# Reading a nanobody interface on DNA polymerase III subunit chi

The target is DNA polymerase III subunit chi from Gammaproteobacteria: MTQIDFYTLADEQEAARLDFACRLIETIWRKGHQLYVFVDDDVAVAHLDELLWAFRADSFVPHARLDSQVQAPIHVGCDEAGGTHHDVLVNLAAQIPACFSRFERVTEIITADEQVLQNKREAWRFYRQRGYPLKHHDMRR

The starting nanobody is: QVQLQESGGGLVQAGGSLRLSCAVSGISASLAFMYWYRQAPGKQRELVAIITPEGRIKYADSAKGRFTISRDNTKNTVYLQMDNLKPEDTAVYYCNANYDGEKYWGQGTQVTVSS

This is the structural model for those sequences.
Amino acid sequence: MTQIDFYTLADEQEAARLDFACRLIETIWRKGHQLYVFVDDDVAVAHLDELLWAFRADSFVPHARLDSQVQAPIHVGCDEAGGTHHDVLVNLAAQIPACFSRFERVTEIITADEQVLQNKREAWRFYRQRGYPLKHHDMRR
Amino acid sequence: QVQLQESGGGLVQAGGSLRLSCAVSGISASLAFMYWYRQAPGKQRELVAIITPEGRIKYADSAKGRFTISRDNTKNTVYLQMDNLKPEDTAVYYCNANYDGEKYWGQGTQVTVSS
């Protein structure tokens, strides 16, 4: 059954959320997992693609846009059907993608931004009501 | 099977140049994420450069402006042109491919830069 992980950050800025996401994606990939990173739209796909490229000067995570059809352990997309990866979904979108239950783990990232906070409270209720195992990682230390 | 074979290493004086080659067999280099790594004695293996299937290129800070990665699809070979070499570039250089969820490594080629 899909395991849901929520990470709560102290920052309210989307830039901090995306930086945390890039570092988490790298960590998950280094453990040998394949990932789908789901974002809201094509503009967000392009933005995250560039962030993954640039966030570390001396490290390159192998990633590609889902719609490029490039074989990569990390795909970035806004397609709710997903691709072929089944290990980890990193959800950076407002919606929960239809493919979420095909993954072994789903990651949700929460900031102090009011819109994100409200949206992810709704996501928490969605998973809880359906009986998915939930874990909360409080990063506000 | 997938094989990566590095060549072109050797001894060179500081300020000199070398061109490393990575001959790829068993896959098309144009479909893989192709990396150059290096490892100096007693140090961790570090990334030097990457070329992606789409031809996008990134360099580590230590390589920028001095090293050039390229790919020749007709020879299925990836190159690392190293210019203005410094003693701190002395290391074993490894070619690496990431393809279809697997990582493949070459045997490495020694580069020694004398001062």
């Amino acid at each position: 059954m899909t395991q849901i992980d929520f990470y709560t950050l102290a920052d309210e800025q989307e830039a901090a959320r995306l930086d945390f996401a890039c570092r988490l994606i790298e960590t998950i990939w280094r453990k040998g997992h394949q990932l789908y990173v789901f974002v809201d739209d094509d503009v967000a796909v392009a933005h995250l693609d560039e962030l993954l490229w640039a966030f570390r000067a001396d490290s390159f995570v192998p990633h590609a846009r889902l719609d490029s059809q490039v074989q990569a352990p990390i795909h970035v997309g806004c397609d709710e059907a997903g691709g072929t990866h089944h290990d980890v979904l990193v959800n950076l979108a407002a919606q929960i993608p239809a493919c979420f239950s095909r993954f072994e783990r789903v990651t949700e990232i929460i900031t102090a931004d009011e819109q994100v906070l409200q949206n992810k409270r709704e996501a928490w209720r969605f998973y809880r009501q359906r009986g998915y195992p939930l874990k909360h990682h409080d990063m506000r230390r | 099977q997938v094989q990566l074979q590095e060549s072109g290493g050797g001894l060179v004086q500081a300020g000199g140049s070398l061109r490393l080659s990575c001959a790829v067999s068993g896959i098309s280099a144009s479909l893989a994420f192709m990396y150059w790594y290096r490892q100096a004695p007693g140090k961790q293996r570090e990334l030097v450069a990457i070329i992606t299937p789409e031809g996008r290129i990134k360099y580590a800070d230590s390589a920028k402006g001095r090293f050039t990665i390229s790919r020749d699809n007709t020879k299925n070979t990836v190159y690392l042109q190293m210019d203005n070499l410094k003693p701190e570039d002395t290391a074993v250089y490894y070619c690496n491919a990431n393809y279809d969820g697997e990582k493949y490594w070459g045997q490495g080629t020694q580069v020694t830069v004398s001062s």

The site includes a helical patch (target D49, E50 and W53), a loop carrying target F60 and P62, and a region around target Q34 and V70 to P73. Numbering is sequential along each chain, and residues belong to the nanobody unless marked as the target's. All complexes here are models, and the outcomes drawn from them are predictions, not measurements.

Each candidate is made from the running best, initially the starting nanobody, and compared with it.

## The target helix and F60 loop

What do I50Y and K58E in CDR2 do, with D100T in CDR3?

Result: They are predicted to diminish binding sharply. In the running best, I50 rests on target F60, and K58 hydrogen-bonds to the backbone of target W53 and R56. Glutamate cannot donate such bonds, a possible cause, but the candidate cannot be placed reliably.

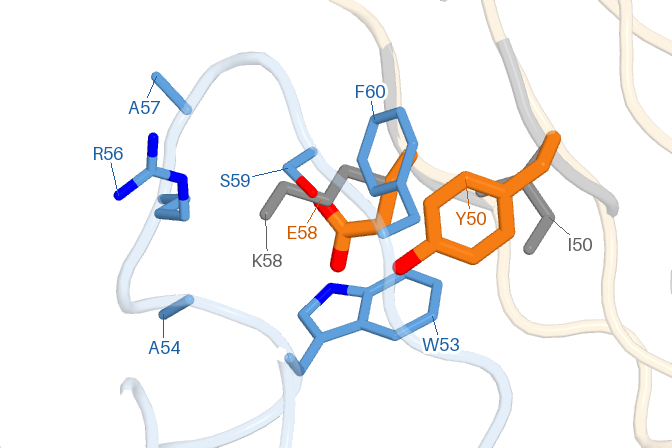
K58E and I50Y on the earlier pose near target W53 and F60, with old side chains gray, new ones orange and target residues blue. In every panel, a dashed line is a polar contact in that particular model; the text goes by what most predictions agree on, which may be fewer bonds.

How do Y35N in CDR1 and R56N in CDR2 fare?

Result: The candidate is far inferior by the score. Its pose is uncertain, but asparagine is probably too short to replace Y35's hydrogen bond to the target F60 backbone. It also lacks the charge behind R56's salt bridges with target D49 and E50.

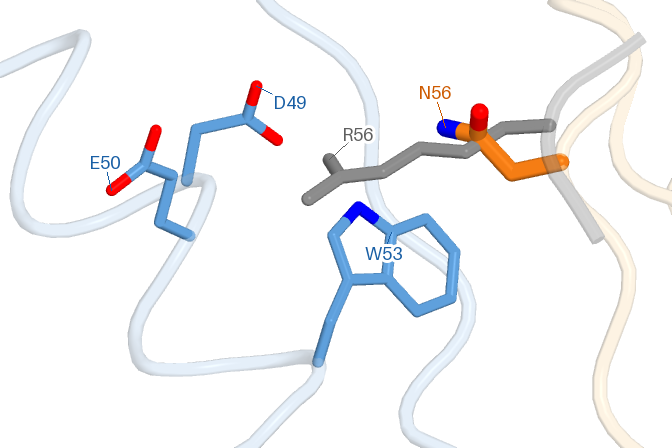
R56N beside target D49, E50 and W53.

## CDR3 and its neighboring loops

What follows from Y99L, G101M and E102Q in CDR3?

Result: The modelled interface improves, and this becomes the running best. Where glycine only grazed target Q34, the flexible M101 spreads over target G32, H33, Q34 and P73. L99 gains contact with target Q71, D100 gains a hydrogen bond to target Q34, and Q102 makes no lasting contact. The added packing plausibly helps, though no mutation is tested alone.

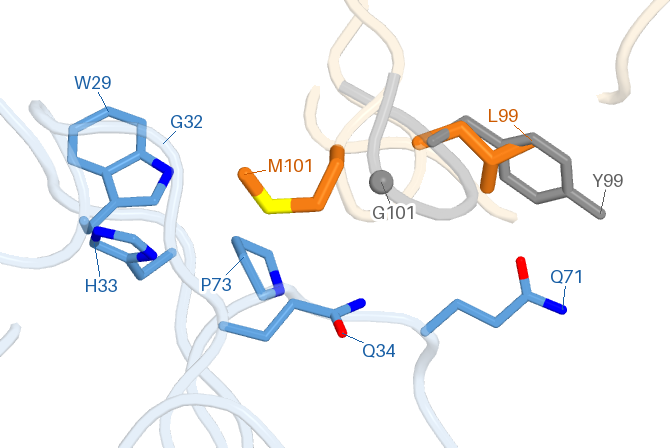
G101M and Y99L near target Q34, Q71 and P73.

What about A29V in CDR1, with R56Y and K58S?

Result: The set is predicted to be very damaging. No dependable pose emerges. A29 has no stable contact to lose, so the likelier cause is removing the long, positive side chains that reach the target's acidic pair and backbone.

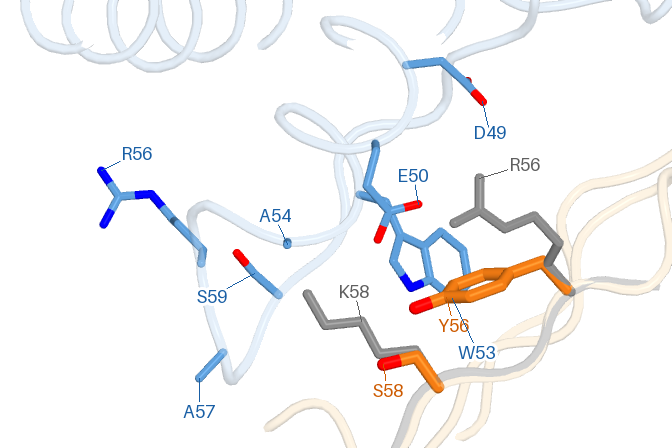
R56Y and K58S on the earlier pose near target D49, E50 and W53.

Do T52A in CDR2 and N98Q in CDR3 change the prediction?

Result: The pair is predicted to boost binding and is carried forward. The smaller A52 keeps target W53 but gives up target F60, while the longer Q98 settles against target P62, which asparagine only brushed. D100 gains a backbone-to-backbone hydrogen bond with target Q71. These gains may outweigh losing Y35's hydrogen bond and E54's contact with target V70.

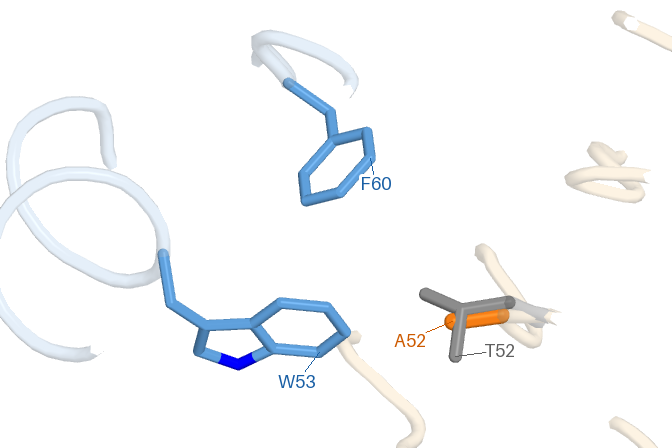
T52A beside target W53 and F60.

How does CDR1 respond to F33S and Y35F?

Result: The modelled interaction gets much weaker. F33 lies against target F60, P62, V70 and A72, a nonpolar surface that serine probably cannot cover. Y35F keeps its ring but loses a hydroxyl. The pose is unresolved, and the two effects cannot be separated.

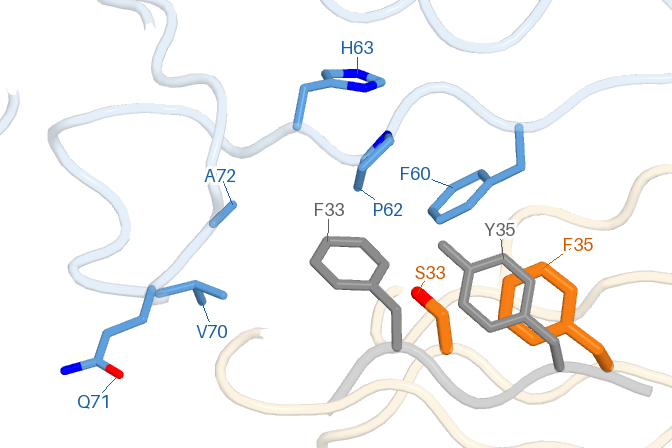
F33S and Y35F near target F60, P62, V70 and A72.

What happens with I50L, Q98Y and D100I?

Result: The modelled interface deteriorates greatly. L50 keeps target F60 and adds target W53, while Y98 shifts from target P62 to P73. The nonpolar I100 loses both hydrogen bonds, to target Q34 and Q71, which may cost more than the new packing returns.

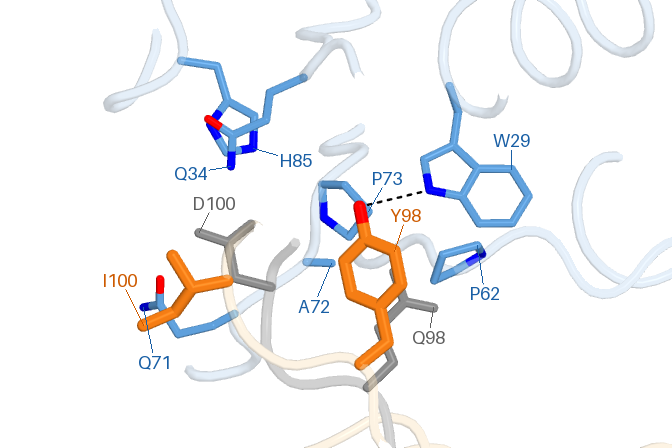
D100I and Q98Y near target Q34, P62, Q71 and P73.

Where do L99Y and M101N lead?

Result: The candidate is inferior by the score. N101 hydrogen-bonds to target Q34 but gives up methionine's broad packing, and Y99 only skims target Q71. D100 also loses both hydrogen bonds, so the new polar contact seems a poor exchange.

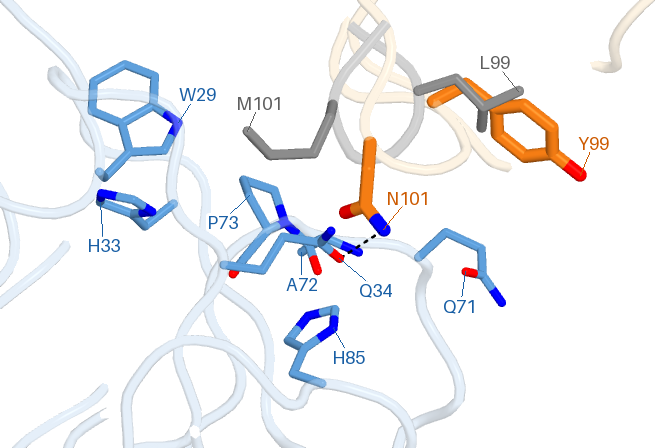
M101N and L99Y near target W29, Q34, Q71 and P73.

## The interface rim

What is the effect of S28P, I57M and K103Q, one in each CDR?

Result: They are predicted to be advantageous, and all join the running best. Position 28 stays clear of the target, position 57 still only grazes target W53, and position 103 loses a faint contact with target W29. These contacts do not explain the gain.

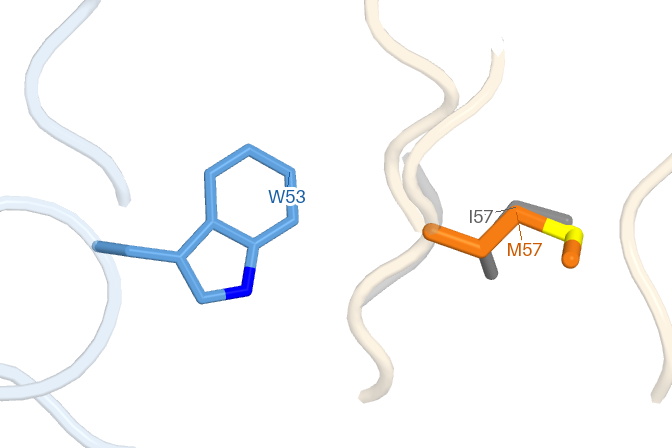
I57M beside target W53.

## CDR contacts from target W53 to Q71

How do I50M, K58W and D100S compare?

Result: They are far inferior by the score, with no trustworthy pose. Bulky tryptophan is unlikely to reproduce K58's hydrogen bonds to the backbone of target W53, R56 and S59. The other mutations may disturb contacts with target F60 and Q34.

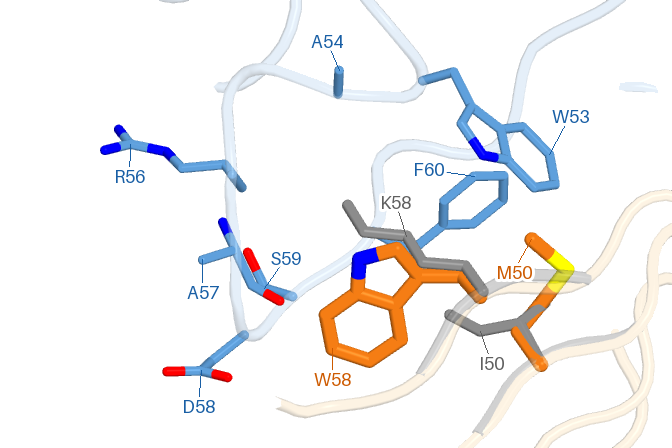
K58W and I50M on the earlier pose near target W53, S59 and F60.

What comes of Q98K, L99I and D100E?

Result: A large loss of binding is predicted. K98 moves from target P62 to W29, and I99 loses target Q71. E100 still touches target Q71 but makes neither of aspartate's hydrogen bonds, suggesting that charge alone is not enough here.

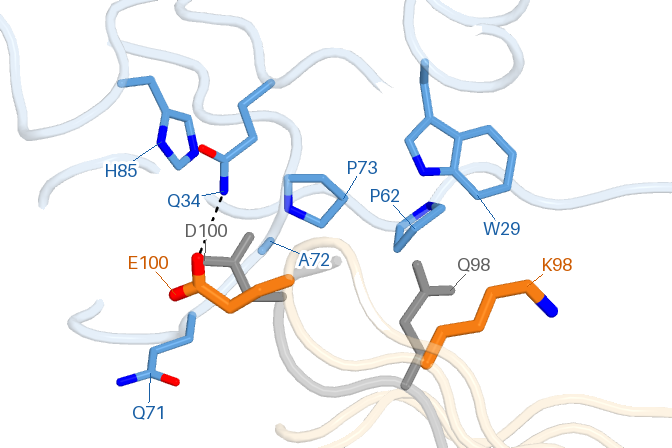
D100E and Q98K near target W29, Q34, P62 and Q71.

What if F33Q accompanies D100T?

Result: The modelled interaction weakens markedly. The polar Q33 makes only glancing contacts where phenylalanine lay on nonpolar surface, and Y35 loses target F60. T100 trades aspartate's hydrogen bonds for one to the target A72 backbone, apparently too little to compensate.

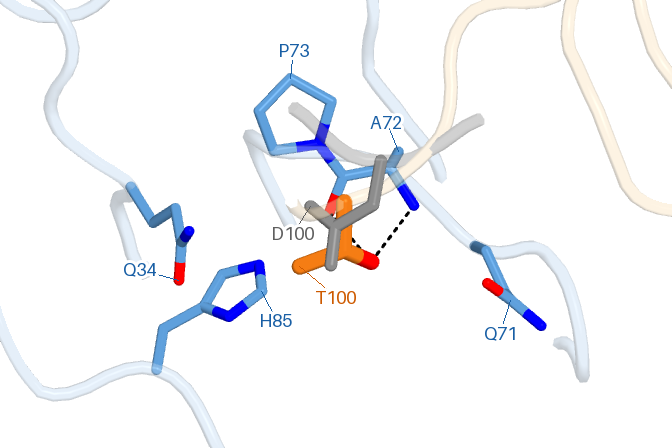
D100T near target Q34, Q71, A72 and H85.

How do A52S, K58H and D100T perform together?

Result: They are predicted to be strongly damaging. S52 still meets target W53. H58 lies against target W53 and F60, but swaps lysine's backbone bonds for one to target A57. T100 again bonds to target A72, while L99 and M101 lose packing. The replacement bonds seem to suit the site less well.

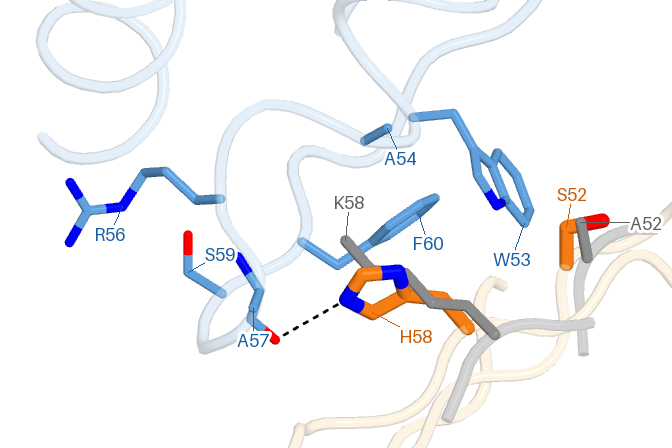
K58H and A52S near target W53, A57 and F60.

What does the reversion M57I do alongside L99Y?

Result: The modelled interface deteriorates badly. Position 57 remains marginal, but Y99 loses target Q71 and D100 loses both hydrogen bonds. The same bonds vanish in the earlier L99Y candidate, suggesting that leucine helps position its neighbor.

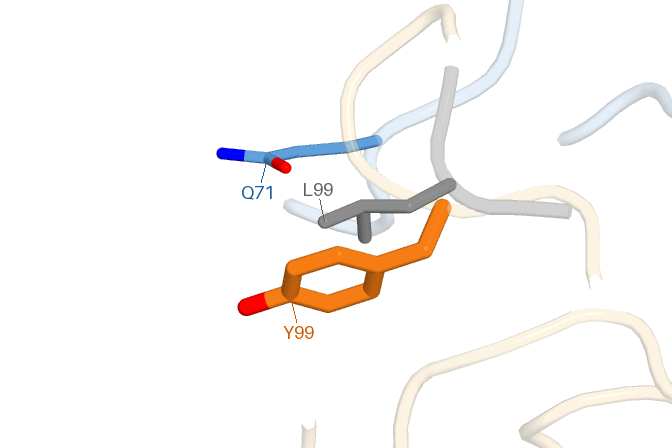
L99Y beside target Q71.

What is predicted for R56A with D100E?

Result: Binding is predicted to diminish greatly, and the pose is unreliable. Alanine cannot form salt bridges with target D49 and E50, and the longer glutamate may again miss the bonds to target Q34 and Q71.

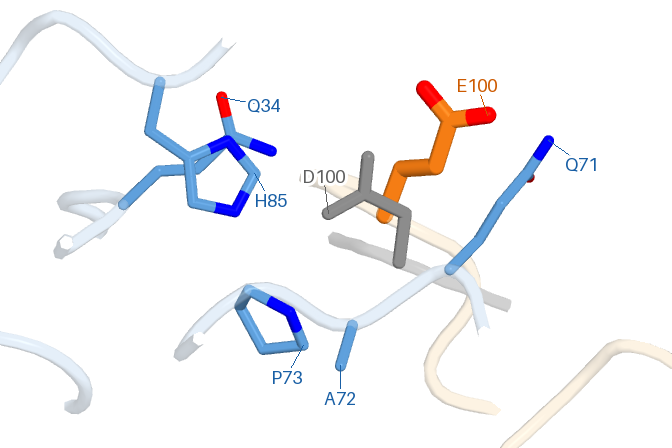
D100E near target Q34 and Q71.

## The whole interface

The overall best carries S28P, T52A, I57M, N98Q, Y99L, G101M, E102Q and K103Q. It is far superior to the start by the score, and its interface is modelled with confidence.

Its sequence is: QVQLQESGGGLVQAGGSLRLSCAVSGIPASLAFMYWYRQAPGKQRELVAIIAPEGRMKYADSAKGRFTISRDNTKNTVYLQMDNLKPEDTAVYYCNAQLDMQQYWGQGTQVTVSS

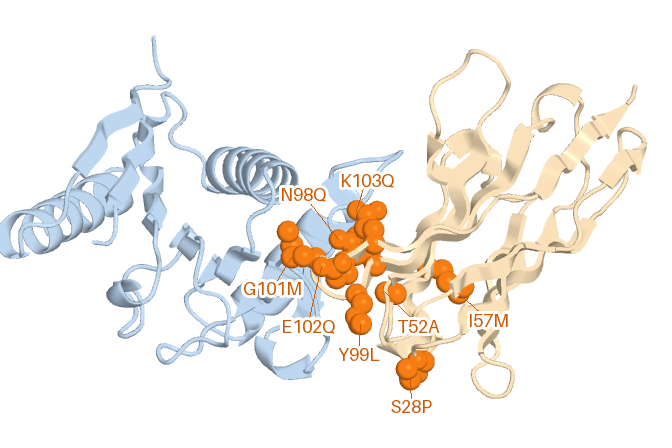
The final complex, with the target pale blue, the binder pale orange and side chains that differ from the start as orange spheres.

What does this target want from a binder?

The predictions favor long, positive side chains in CDR2: R56 for target D49 and E50, and K58 for the nearby backbone. They favor aromatic F33 and Y35 and nonpolar I50 around target F60, with a small A52 against target W53. In CDR3, they favor Q98 on target P62, L99 on target Q71, a short D100 bonding to target Q34 and Q71, and a long, nonpolar M101 spanning target W29, Q34 and P73.

They argue against removing the positive charges, making position 33 or 101 polar, putting tyrosine at 99, or replacing D100, even with glutamate. Because every candidate combines mutations, each single-position preference remains an inference.